Reshaping a nanobody against a HEAT repeat protein

The target is a HEAT repeat domain-containing protein from Rhodospirillales, or possibly one domain of it.

Target sequence: MTAATLAKIATLRSGDIARRYQPSERVIKALQAAPTADGAVRALLDGDSPEATIELLAHALPKREALWWAATCVRERLPDPAPKGEVQMLDAAEEWVRKPTDEARRATYALATANGMDSPAGVVAAGVFFAGDSLAPAGQQAVPPPGHLVGVMVSNALRLSAVRREPEQARQWLARFVEIGVDIASGGSGRKREA

Starting nanobody, numbered sequentially like the target: QVQLQESGGGLVQAGGSLRLSCAASERIDDFLFVGWFRQAPGREREFLAQIFSEGDVVYYAESVKDRTTISRDNAKNTVYLEMNNLNADDTGIYFCAAMRVTSSYYSSVILYWGQGTQVTVSS

Backbone model:
Amino acid sequence: MTAATLAKIATLRSGDIARRYQPSERVIKALQAAPTADGAVRALLDGDSPEATIELLAHALPKREALWWAATCVRERLPDPAPKGEVQMLDAAEEWVRKPTDEARRATYALATANGMDSPAGVVAAGVFFAGDSLAPAGQQAVPPPGHLVGVMVSNALRLSAVRREPEQARQWLARFVEIGVDIASGGSGRKREA
Amino acid sequence: QVQLQESGGGLVQAGGSLRLSCAASERIDDFLFVGWFRQAPGREREFLAQIFSEGDVVYYAESVKDRTTISRDNAKNTVYLEMNNLNADDTGIYFCAAMRVTSSYYSSVILYWGQGTQVTVSS
């Protein structure tokens, strides 16, 4: 039967994505084989290419959806007990997704600088900062972030989370993250219904 | 193989100043940002300052912003941290860090750390 429409990327052409960043060889092949991002994602899903699917979706999703995806997946992979700094950063990132104010964005970045940007949650928090209009402090002349930063941060956070704790299980976690990403791209929340 | 080397540490009298250098093995403007951090004995690592390659945008930790300057010299491939009016709470190991973000698939976000330089503030 037909797969669900990837509504969040439905109007995006393959050529537009190819200009956003430097795609991997596997993603380039998918983009050349399909005129749209939706088609390229489906080709990678059919080819069981979870790493390439994550890369492409991270750059294809709108920034809020991409960062929600990353926050959701990183939270799912938190150690037990969860590091308090990472929980704080994920909570702030989720708040920004719900209400994407400049104040929330900058508060999330402050947590990233305080708690570190080399953890999966820290990468998500930095990504939230890069999703806005300016790197500059509030009230100063705007300095736009490079447009590809969010996609790179999202993809990186997911790869870091997939190898966390049990790196031998990384492929099954990448497949789980693809499932969550496809749900979000289809208009879902990325969260399964609990009984 | 990015290498960052801090220098300029040592013993400083309270009320004095420090000027630290972070020399990079690659072009300093190829990083998204370069920042300075410090770690006092028994405490967590603390952010001090960062400078972005885009627009030379600078950020300072609130606790030190009134006495701290970060700057970059692309010709010398070096980022500097100047800090005035030092006190005992400024004692610690000072690290520079640089974030590389590439548009390529592999190793797309890497935070590189220097080895650190000791600063000791005597009263």

All structures and outcomes here are computed rather than measured, with each change judged by how a prediction model rates the interface.

Q: What does p.Glu54Leu/p.Val101Tyr do to the starting nanobody?

A: The modelled interaction gets weaker. In CDR2, Leu54 lies against the target's Leu135 and Pro146, just as the glutamate does. In CDR3, the larger Tyr101 keeps target Leu149 but trades Val152 for Pro146, while the backbone of binder Thr102 gains a hydrogen bond to target His148. A small side chain may suit this hydrophobic patch better, though either substitution could be responsible. The starting sequence remains the working design.

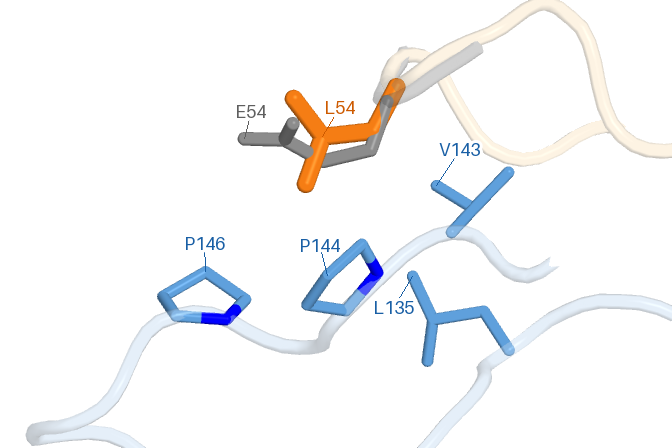
p.Glu54Leu beside target Leu135, Val143, Pro144 and Pro146, with the old side chain gray, the new one orange and target residues blue. Each close-up shows one of several predicted models, with close polar atoms joined by dashes; only those that persist from model to model count as bonds in the text.

Q: How does p.Leu32Trp/p.Tyr59Ile fare?

A: Predicted binding is greatly reduced, and the model cannot place the mutant reliably. Leu32 in CDR1 normally rests on target Phe130 and Leu149, where tryptophan may be too large. Tyr59 in CDR2 hydrogen-bonds to target Arg106 and the backbone of Leu135 and Ala136, and also lies against Leu135 and Pro137. Isoleucine has no hydroxyl to make those bonds.

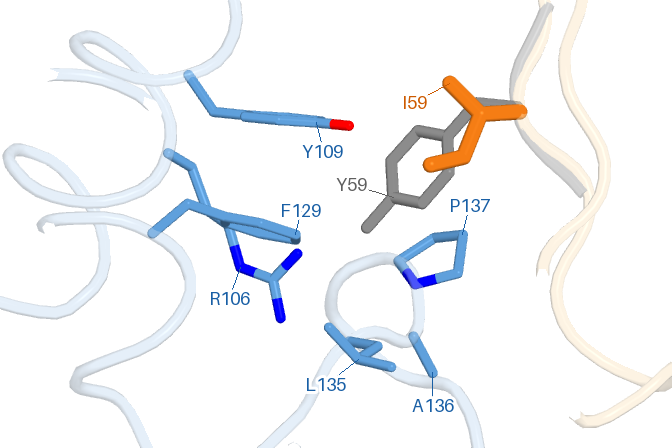
p.Tyr59Ile overlaid on the working design's pose, near target Arg106, Leu135, Ala136 and Pro137.

Q: What happens with p.Gln50Glu/p.Ser103Thr?

A: Predicted binding is essentially unchanged, so the working design stays. Glu50 in CDR2 has glutamine's shape and keeps its hydrogen bond and contact with target Tyr109. Ser103 in CDR3 touches target Tyr21, Gln22 and His148 and hydrogen-bonds to Gln22, whereas threonine keeps only His148. Binder Phe52 picks up target Phe130, and binder Val109 leaves target Val152, so gains and losses may cancel.

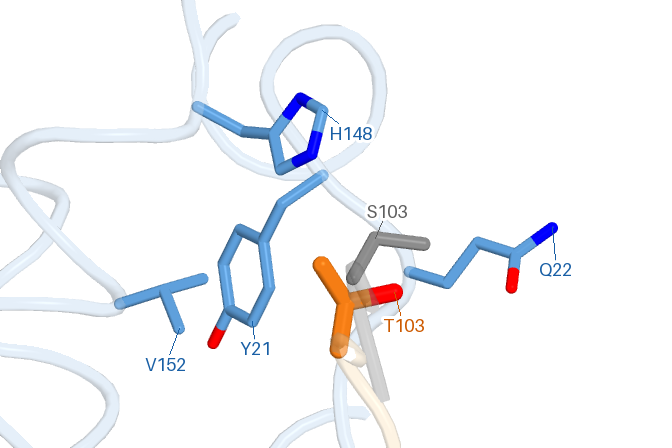
p.Ser103Thr with target Tyr21, Gln22, His148 and Val152.

Q: What is the effect of p.Ser108Trp in CDR3?

A: The calculation strongly disfavors it and finds no dependable binding position. The serine only grazes target Val152, Asn156 and Arg159, so there is little contact to lose. More likely, a broad, rigid indole ring does not fit beside this helix or disturbs the loop.

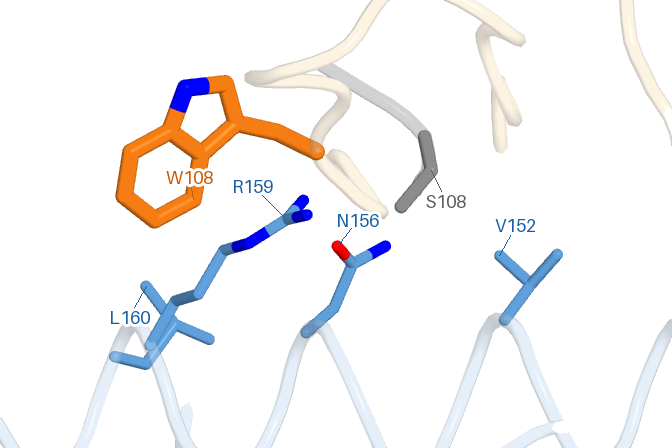
p.Ser108Trp next to target Val152, Asn156, Arg159 and Leu160.

Q: Where does p.Ser103Pro/p.Tyr105Arg lead?

A: This mutant is inferior by the score. Pro103 still touches target Gln22, but it has neither a backbone NH nor a hydroxyl, and the hydrogen bonds disappear. Tyr105 spans target Ser24, Glu55 and Arg159, while arginine retains only Ser24. New contacts from binder Phe52 and Tyr59 to target Phe130 and Phe129, respectively, apparently do not compensate.

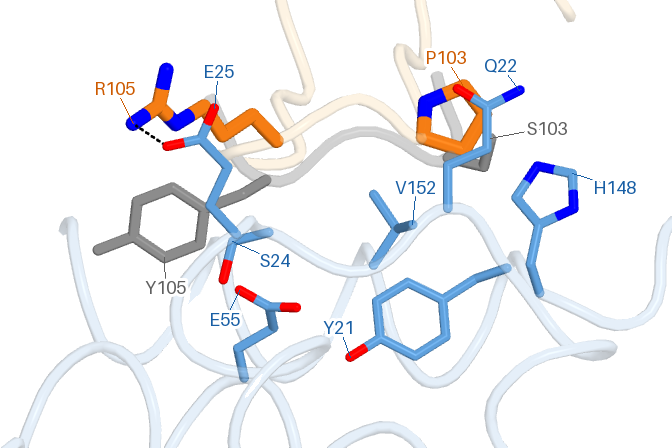
p.Tyr105Arg and p.Ser103Pro among target Tyr21, Gln22, Ser24, Glu55 and His148.

Q: How does the interface respond to p.Gln50Lys?

A: The modelled interaction gets much weaker, and the nanobody's placement becomes uncertain. Glutamine and glutamate can both accept a hydrogen bond from target Tyr109. Lysine is longer, positively charged and only a donor, which plausibly makes it a poor partner here.

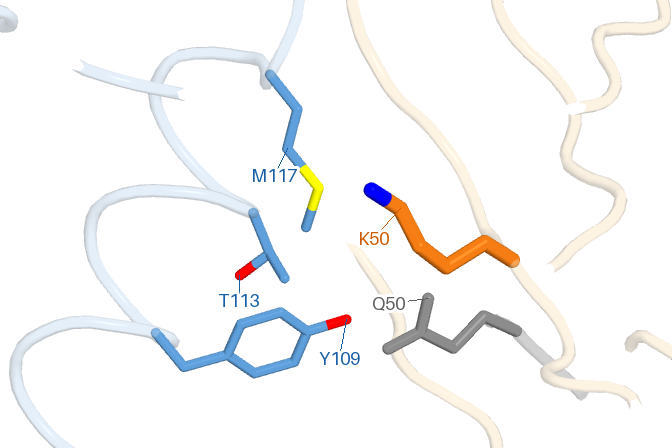
p.Gln50Lys with target Tyr109, Thr113 and Met117.

Q: And p.Gln50Val, at the same position?

A: It is predicted to weaken binding sharply, again without a trustworthy complex. Valine is short and cannot hydrogen-bond through its side chain. The variants tried at position 50 together suggest that target Tyr109 needs an acceptor with glutamine's reach.

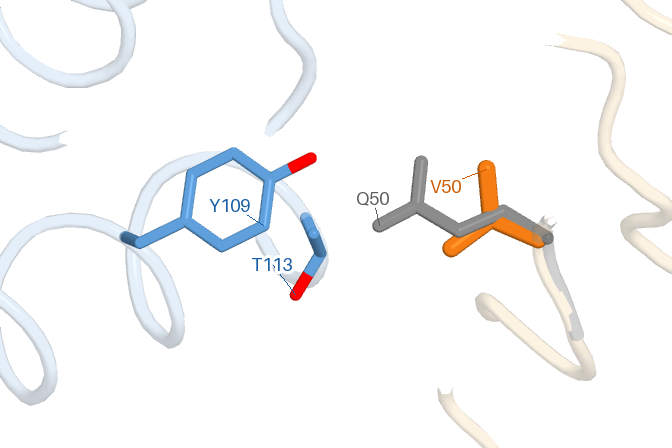
p.Gln50Val superimposed on the working design's pose, beside target Tyr109 and Thr113.

Q: What comes of p.Ser103Gly/p.Ser108Thr?

A: Predicted binding is heavily reduced, and the nanobody shifts on the target. Gly103 only skims target Tyr21, Gln22 and His148, and Thr108 makes no lasting contact. Binder Gln50 and Val109 also lose their close contact with target Tyr109 and Val152, respectively. The Thr103 mutant gives up the Gln22 bonds at no net cost, so an altered loop shape may be the larger problem here.

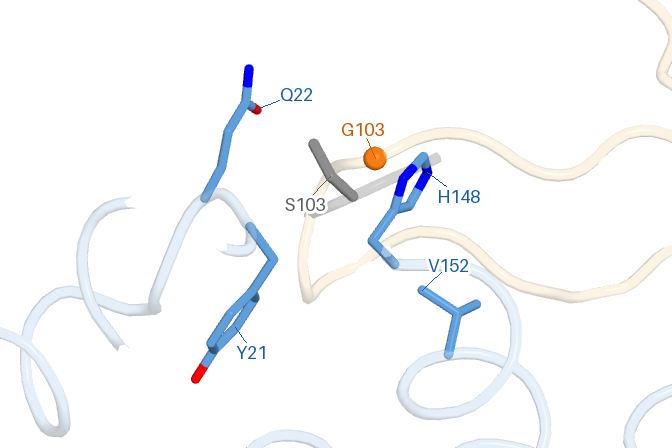
p.Ser103Gly near target Tyr21, Gln22, His148 and Val152.

Q: What does the model make of p.Ser104Leu?

A: The mutant is far inferior by the score. Serine and leucine at this CDR3 position both just brush target Gln22, so direct contacts explain little. The nanobody does move, however, and its Ser103 loses a hydrogen bond to Gln22, which suggests an indirect effect through the loop.

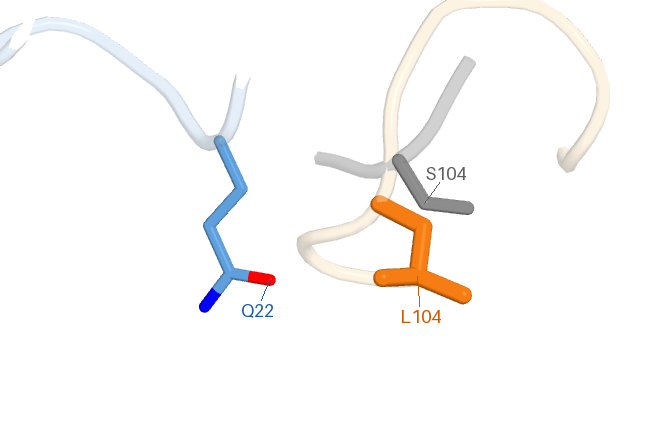
p.Ser104Leu alongside target Gln22.

Q: How does p.Tyr59Glu turn out?

A: The calculation disfavors it by a wide margin, leaving the complex poorly defined. Glutamate could in principle pair with target Arg106, but it lacks the ring that lies against Leu135 and Pro137 and cannot donate a hydrogen bond to a backbone carbonyl. Tyrosine's combination of ring and hydroxyl appears to matter.

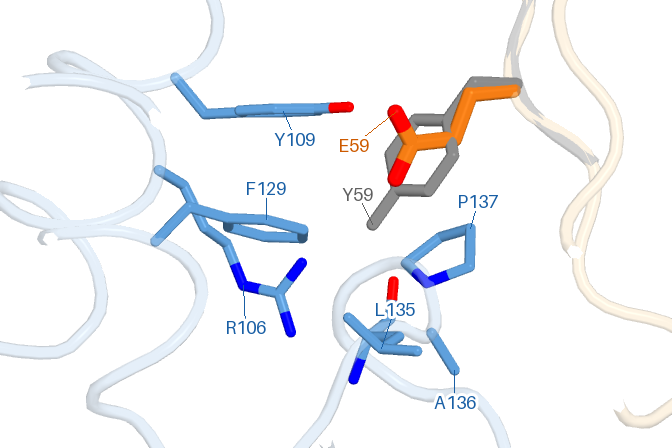
p.Tyr59Glu laid over the working design's pose, with target Arg106, Leu135, Ala136 and Pro137.

Q: What follows from p.Leu32Gln/p.Ser103Arg?

A: The modelled interaction gets far weaker, with no credible arrangement of the two proteins. Gln32 would bring a polar amide to the hydrophobic target pair Phe130 and Leu149. Arg103 would put a long, charged chain where serine tucks against target Tyr21, Gln22 and His148. Either could be at fault.

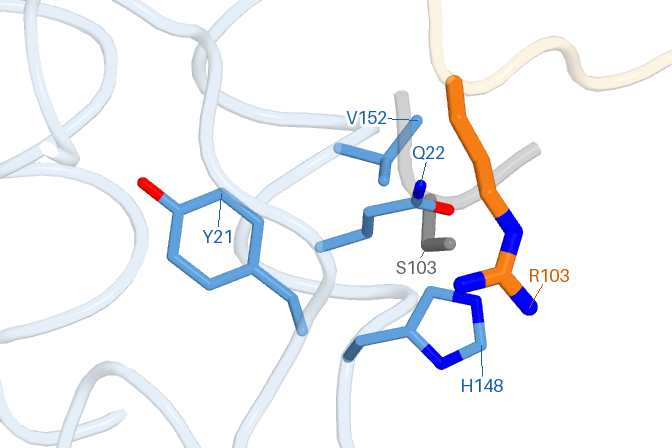
p.Ser103Arg among target Tyr21, Gln22, His148 and Val152.

Q: What is the result of p.Leu111Lys in CDR3?

A: Predicted binding is improved, and this mutant becomes the working design. Leucine merely rests against target Asp118, while lysine keeps that contact and adds a salt bridge. Giving the carboxylate a more suitable neighbor probably explains the gain, which comes even though binder Gln50 and Val109 lose close contact with target Tyr109 and Val152, respectively.

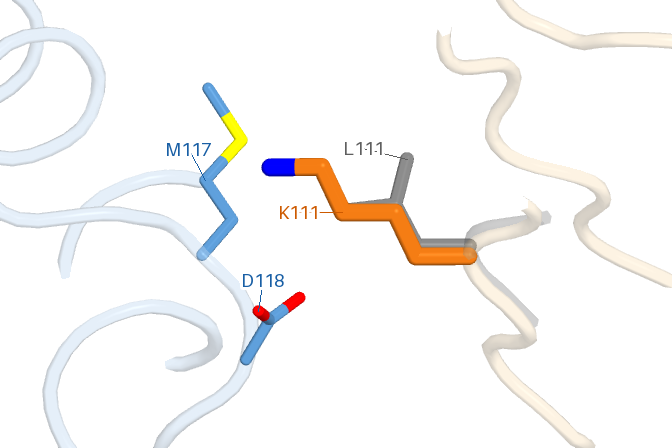
p.Leu111Lys with target Met117 and Asp118.

Q: With Lys111 in place, what does p.Tyr105Pro/p.Ser108Arg do?

A: It is predicted to strengthen binding, and both substitutions join the working design. Tyr105 by now rests only on target Ser24, a contact proline preserves. Arg108, long but more flexible than tryptophan, lies along target Arg159 despite their like charges. Binder Tyr106 gains target Ser24 and the backbone of binder Ser107 bonds to target Asn156, while binder Ser103 loses its backbone bond to Gln22 and its contact with His148. The benefit may come from this reseating of CDR3, but cannot be assigned to either substitution alone.

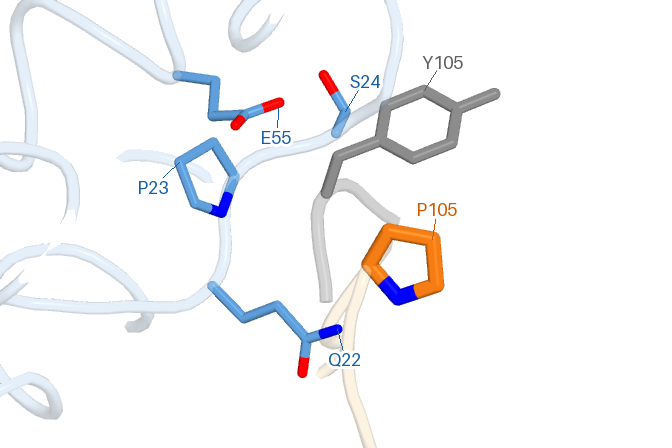
p.Tyr105Pro near target Gln22, Pro23, Ser24 and Glu55.

Q: How does p.Tyr106Gly/p.Ser107Gln compare with that design?

A: The calculation favors it, so this pair is also carried forward. Position 106 gives up its contact with target Ser24, and the glycine forms a backbone-to-backbone hydrogen bond with Gln22. Gln107 leaves target Val152 to lie against Gln22 and bond to its backbone, while keeping its own backbone bond to Asn156. Binder Met99 gains target Met153, and binder Ser104 leaves Gln22. Glycine's flexibility and glutamine's reach may together let CDR3 link the target's Gln22 loop to its Asn156 helix.

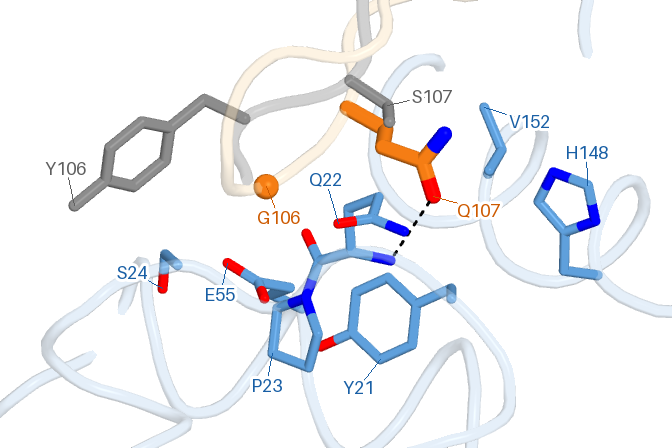
p.Ser107Gln and p.Tyr106Gly with target Tyr21, Gln22, Pro23, Ser24 and Val152.

Q: What about p.Pro105Trp/p.Lys111Trp?

A: By the score it is about level, and the working design is kept. Trp105 reaches target Ile28, whereas proline only grazes Gln22, Pro23 and Ser24. Trp111 covers target Met117 and Asp118, as Lys111 now does without a steady salt bridge, and binder Gln50 settles against target Tyr109 again. Both positions seem to have room for bulk, but the extra surface brings no net gain.

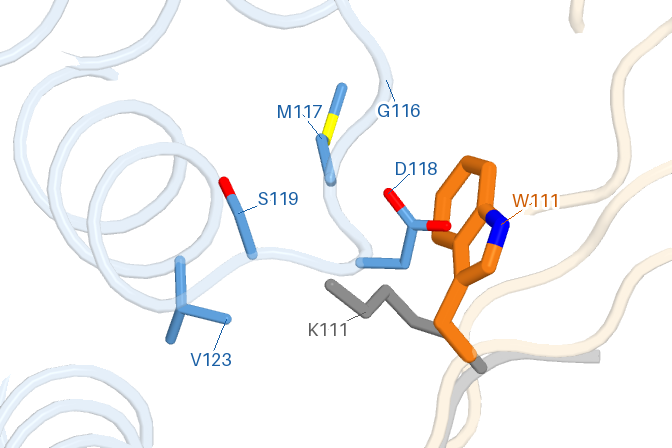
p.Lys111Trp beside target Gly116, Met117, Asp118, Ser119 and Val123.

Q: What happens to the complex with p.Leu32Met/p.Phe33Arg?

A: Predicted binding is drastically reduced, and no reliable placement emerges. These CDR1 positions normally supply hydrophobic contacts, Leu32 to target Phe130 and Leu149, and Phe33 to target Met117. Methionine is a mild change, so a charged arginine against Met117 is the likelier cause, although neither substitution is tested alone.

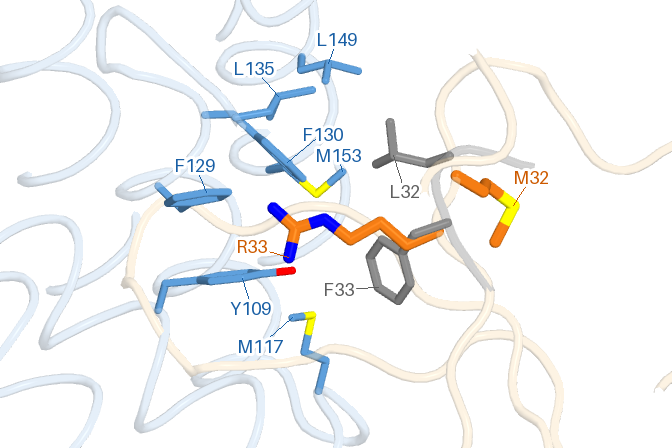
p.Leu32Met and p.Phe33Arg overlaid on the working design's pose, near target Met117, Phe130 and Leu149.

Q: How is p.Val109Leu/p.Lys111Phe rated?

A: The modelled interaction is about as strong as before, and the pair is not adopted. Leu109 keeps valine's contacts with target Val152, Met153 and Asn156, including the backbone bond, and adds Val123. Phe111 takes over Met117 and Asp118. Binder Val57 gains target Leu135, but binder Met99 and Trp113 lose target Met153 and Asp118, respectively, which looks like an even trade.

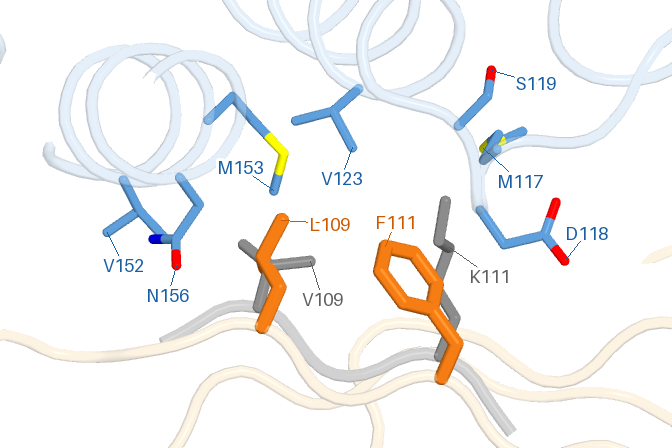
p.Val109Leu and p.Lys111Phe with target Met117, Asp118, Val123, Val152, Met153 and Asn156.

Q: What does p.Val109Ile/p.Lys111Ser bring?

A: Predicted binding is roughly unchanged, and the working design stands. Ile109 swaps target Val152 for Val123 and keeps Met153 and Asn156. Ser111 hardly reaches target Asp118, which binder Trp113 also leaves. Added contacts from binder Val57 to target Leu135, and from binder Tyr59 to target Tyr109 and Phe129, may offset this. In this version of the loop, a positive charge at 111 does not appear essential.

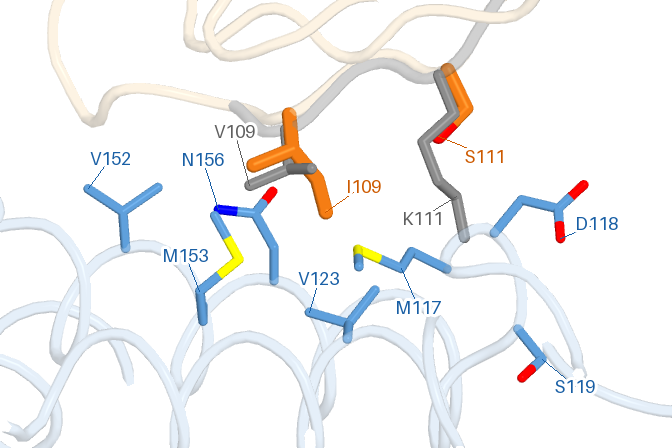
p.Val109Ile and p.Lys111Ser with target Met117, Asp118, Val123, Val152, Met153 and Asn156.

The best design overall carries p.Tyr105Pro/p.Tyr106Gly/p.Ser107Gln/p.Ser108Arg/p.Leu111Lys, all in CDR3. It is far superior to the start by the score, and its interface is predicted with confidence.

Final sequence: QVQLQESGGGLVQAGGSLRLSCAASERIDDFLFVGWFRQAPGREREFLAQIFSEGDVVYYAESVKDRTTISRDNAKNTVYLEMNNLNADDTGIYFCAAMRVTSSPGQRVIKYWGQGTQVTVSS

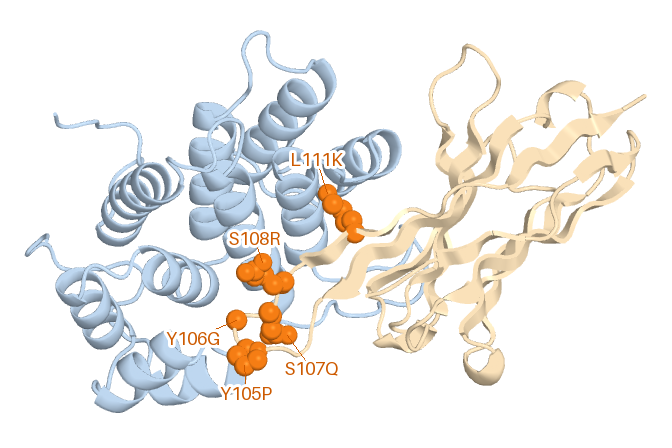
The whole final complex, with the target pale blue, the binder pale orange and the side chains that differ from the start as orange spheres.

For this target, the predictions favor keeping the CDR1 and CDR2 anchors. Binder Tyr59 supplies a ring and hydroxyl for the target's Arg106 and Leu135 to Pro137 segment, and position 50 needs an acceptor, glutamine or glutamate, for target Tyr109. Hydrophobic binder residues cover the nonpolar surface: Leu32 on Phe130 and Leu149, Phe33 on Met117, and Phe52 on Tyr109, Phe129, Phe130 and Leu135.

In CDR3, the calculation favors Pro105 with Arg108, and Gly106 with Gln107, giving a loop that hydrogen-bonds to target Gln22 and Asn156. Binder position 109 suits an aliphatic side chain against target Met153. Lysine at 111 is favored over leucine beside target Asp118, though the remodelled loop tolerates other residues there.

The predictions argue against lysine or valine at binder position 50, replacing Tyr59, leucine at 104 and tryptophan at 108. With less certainty, because these changes come in pairs, they also discourage altering Leu32 or Phe33, enlarging Val101, and putting glycine, proline or arginine at 103.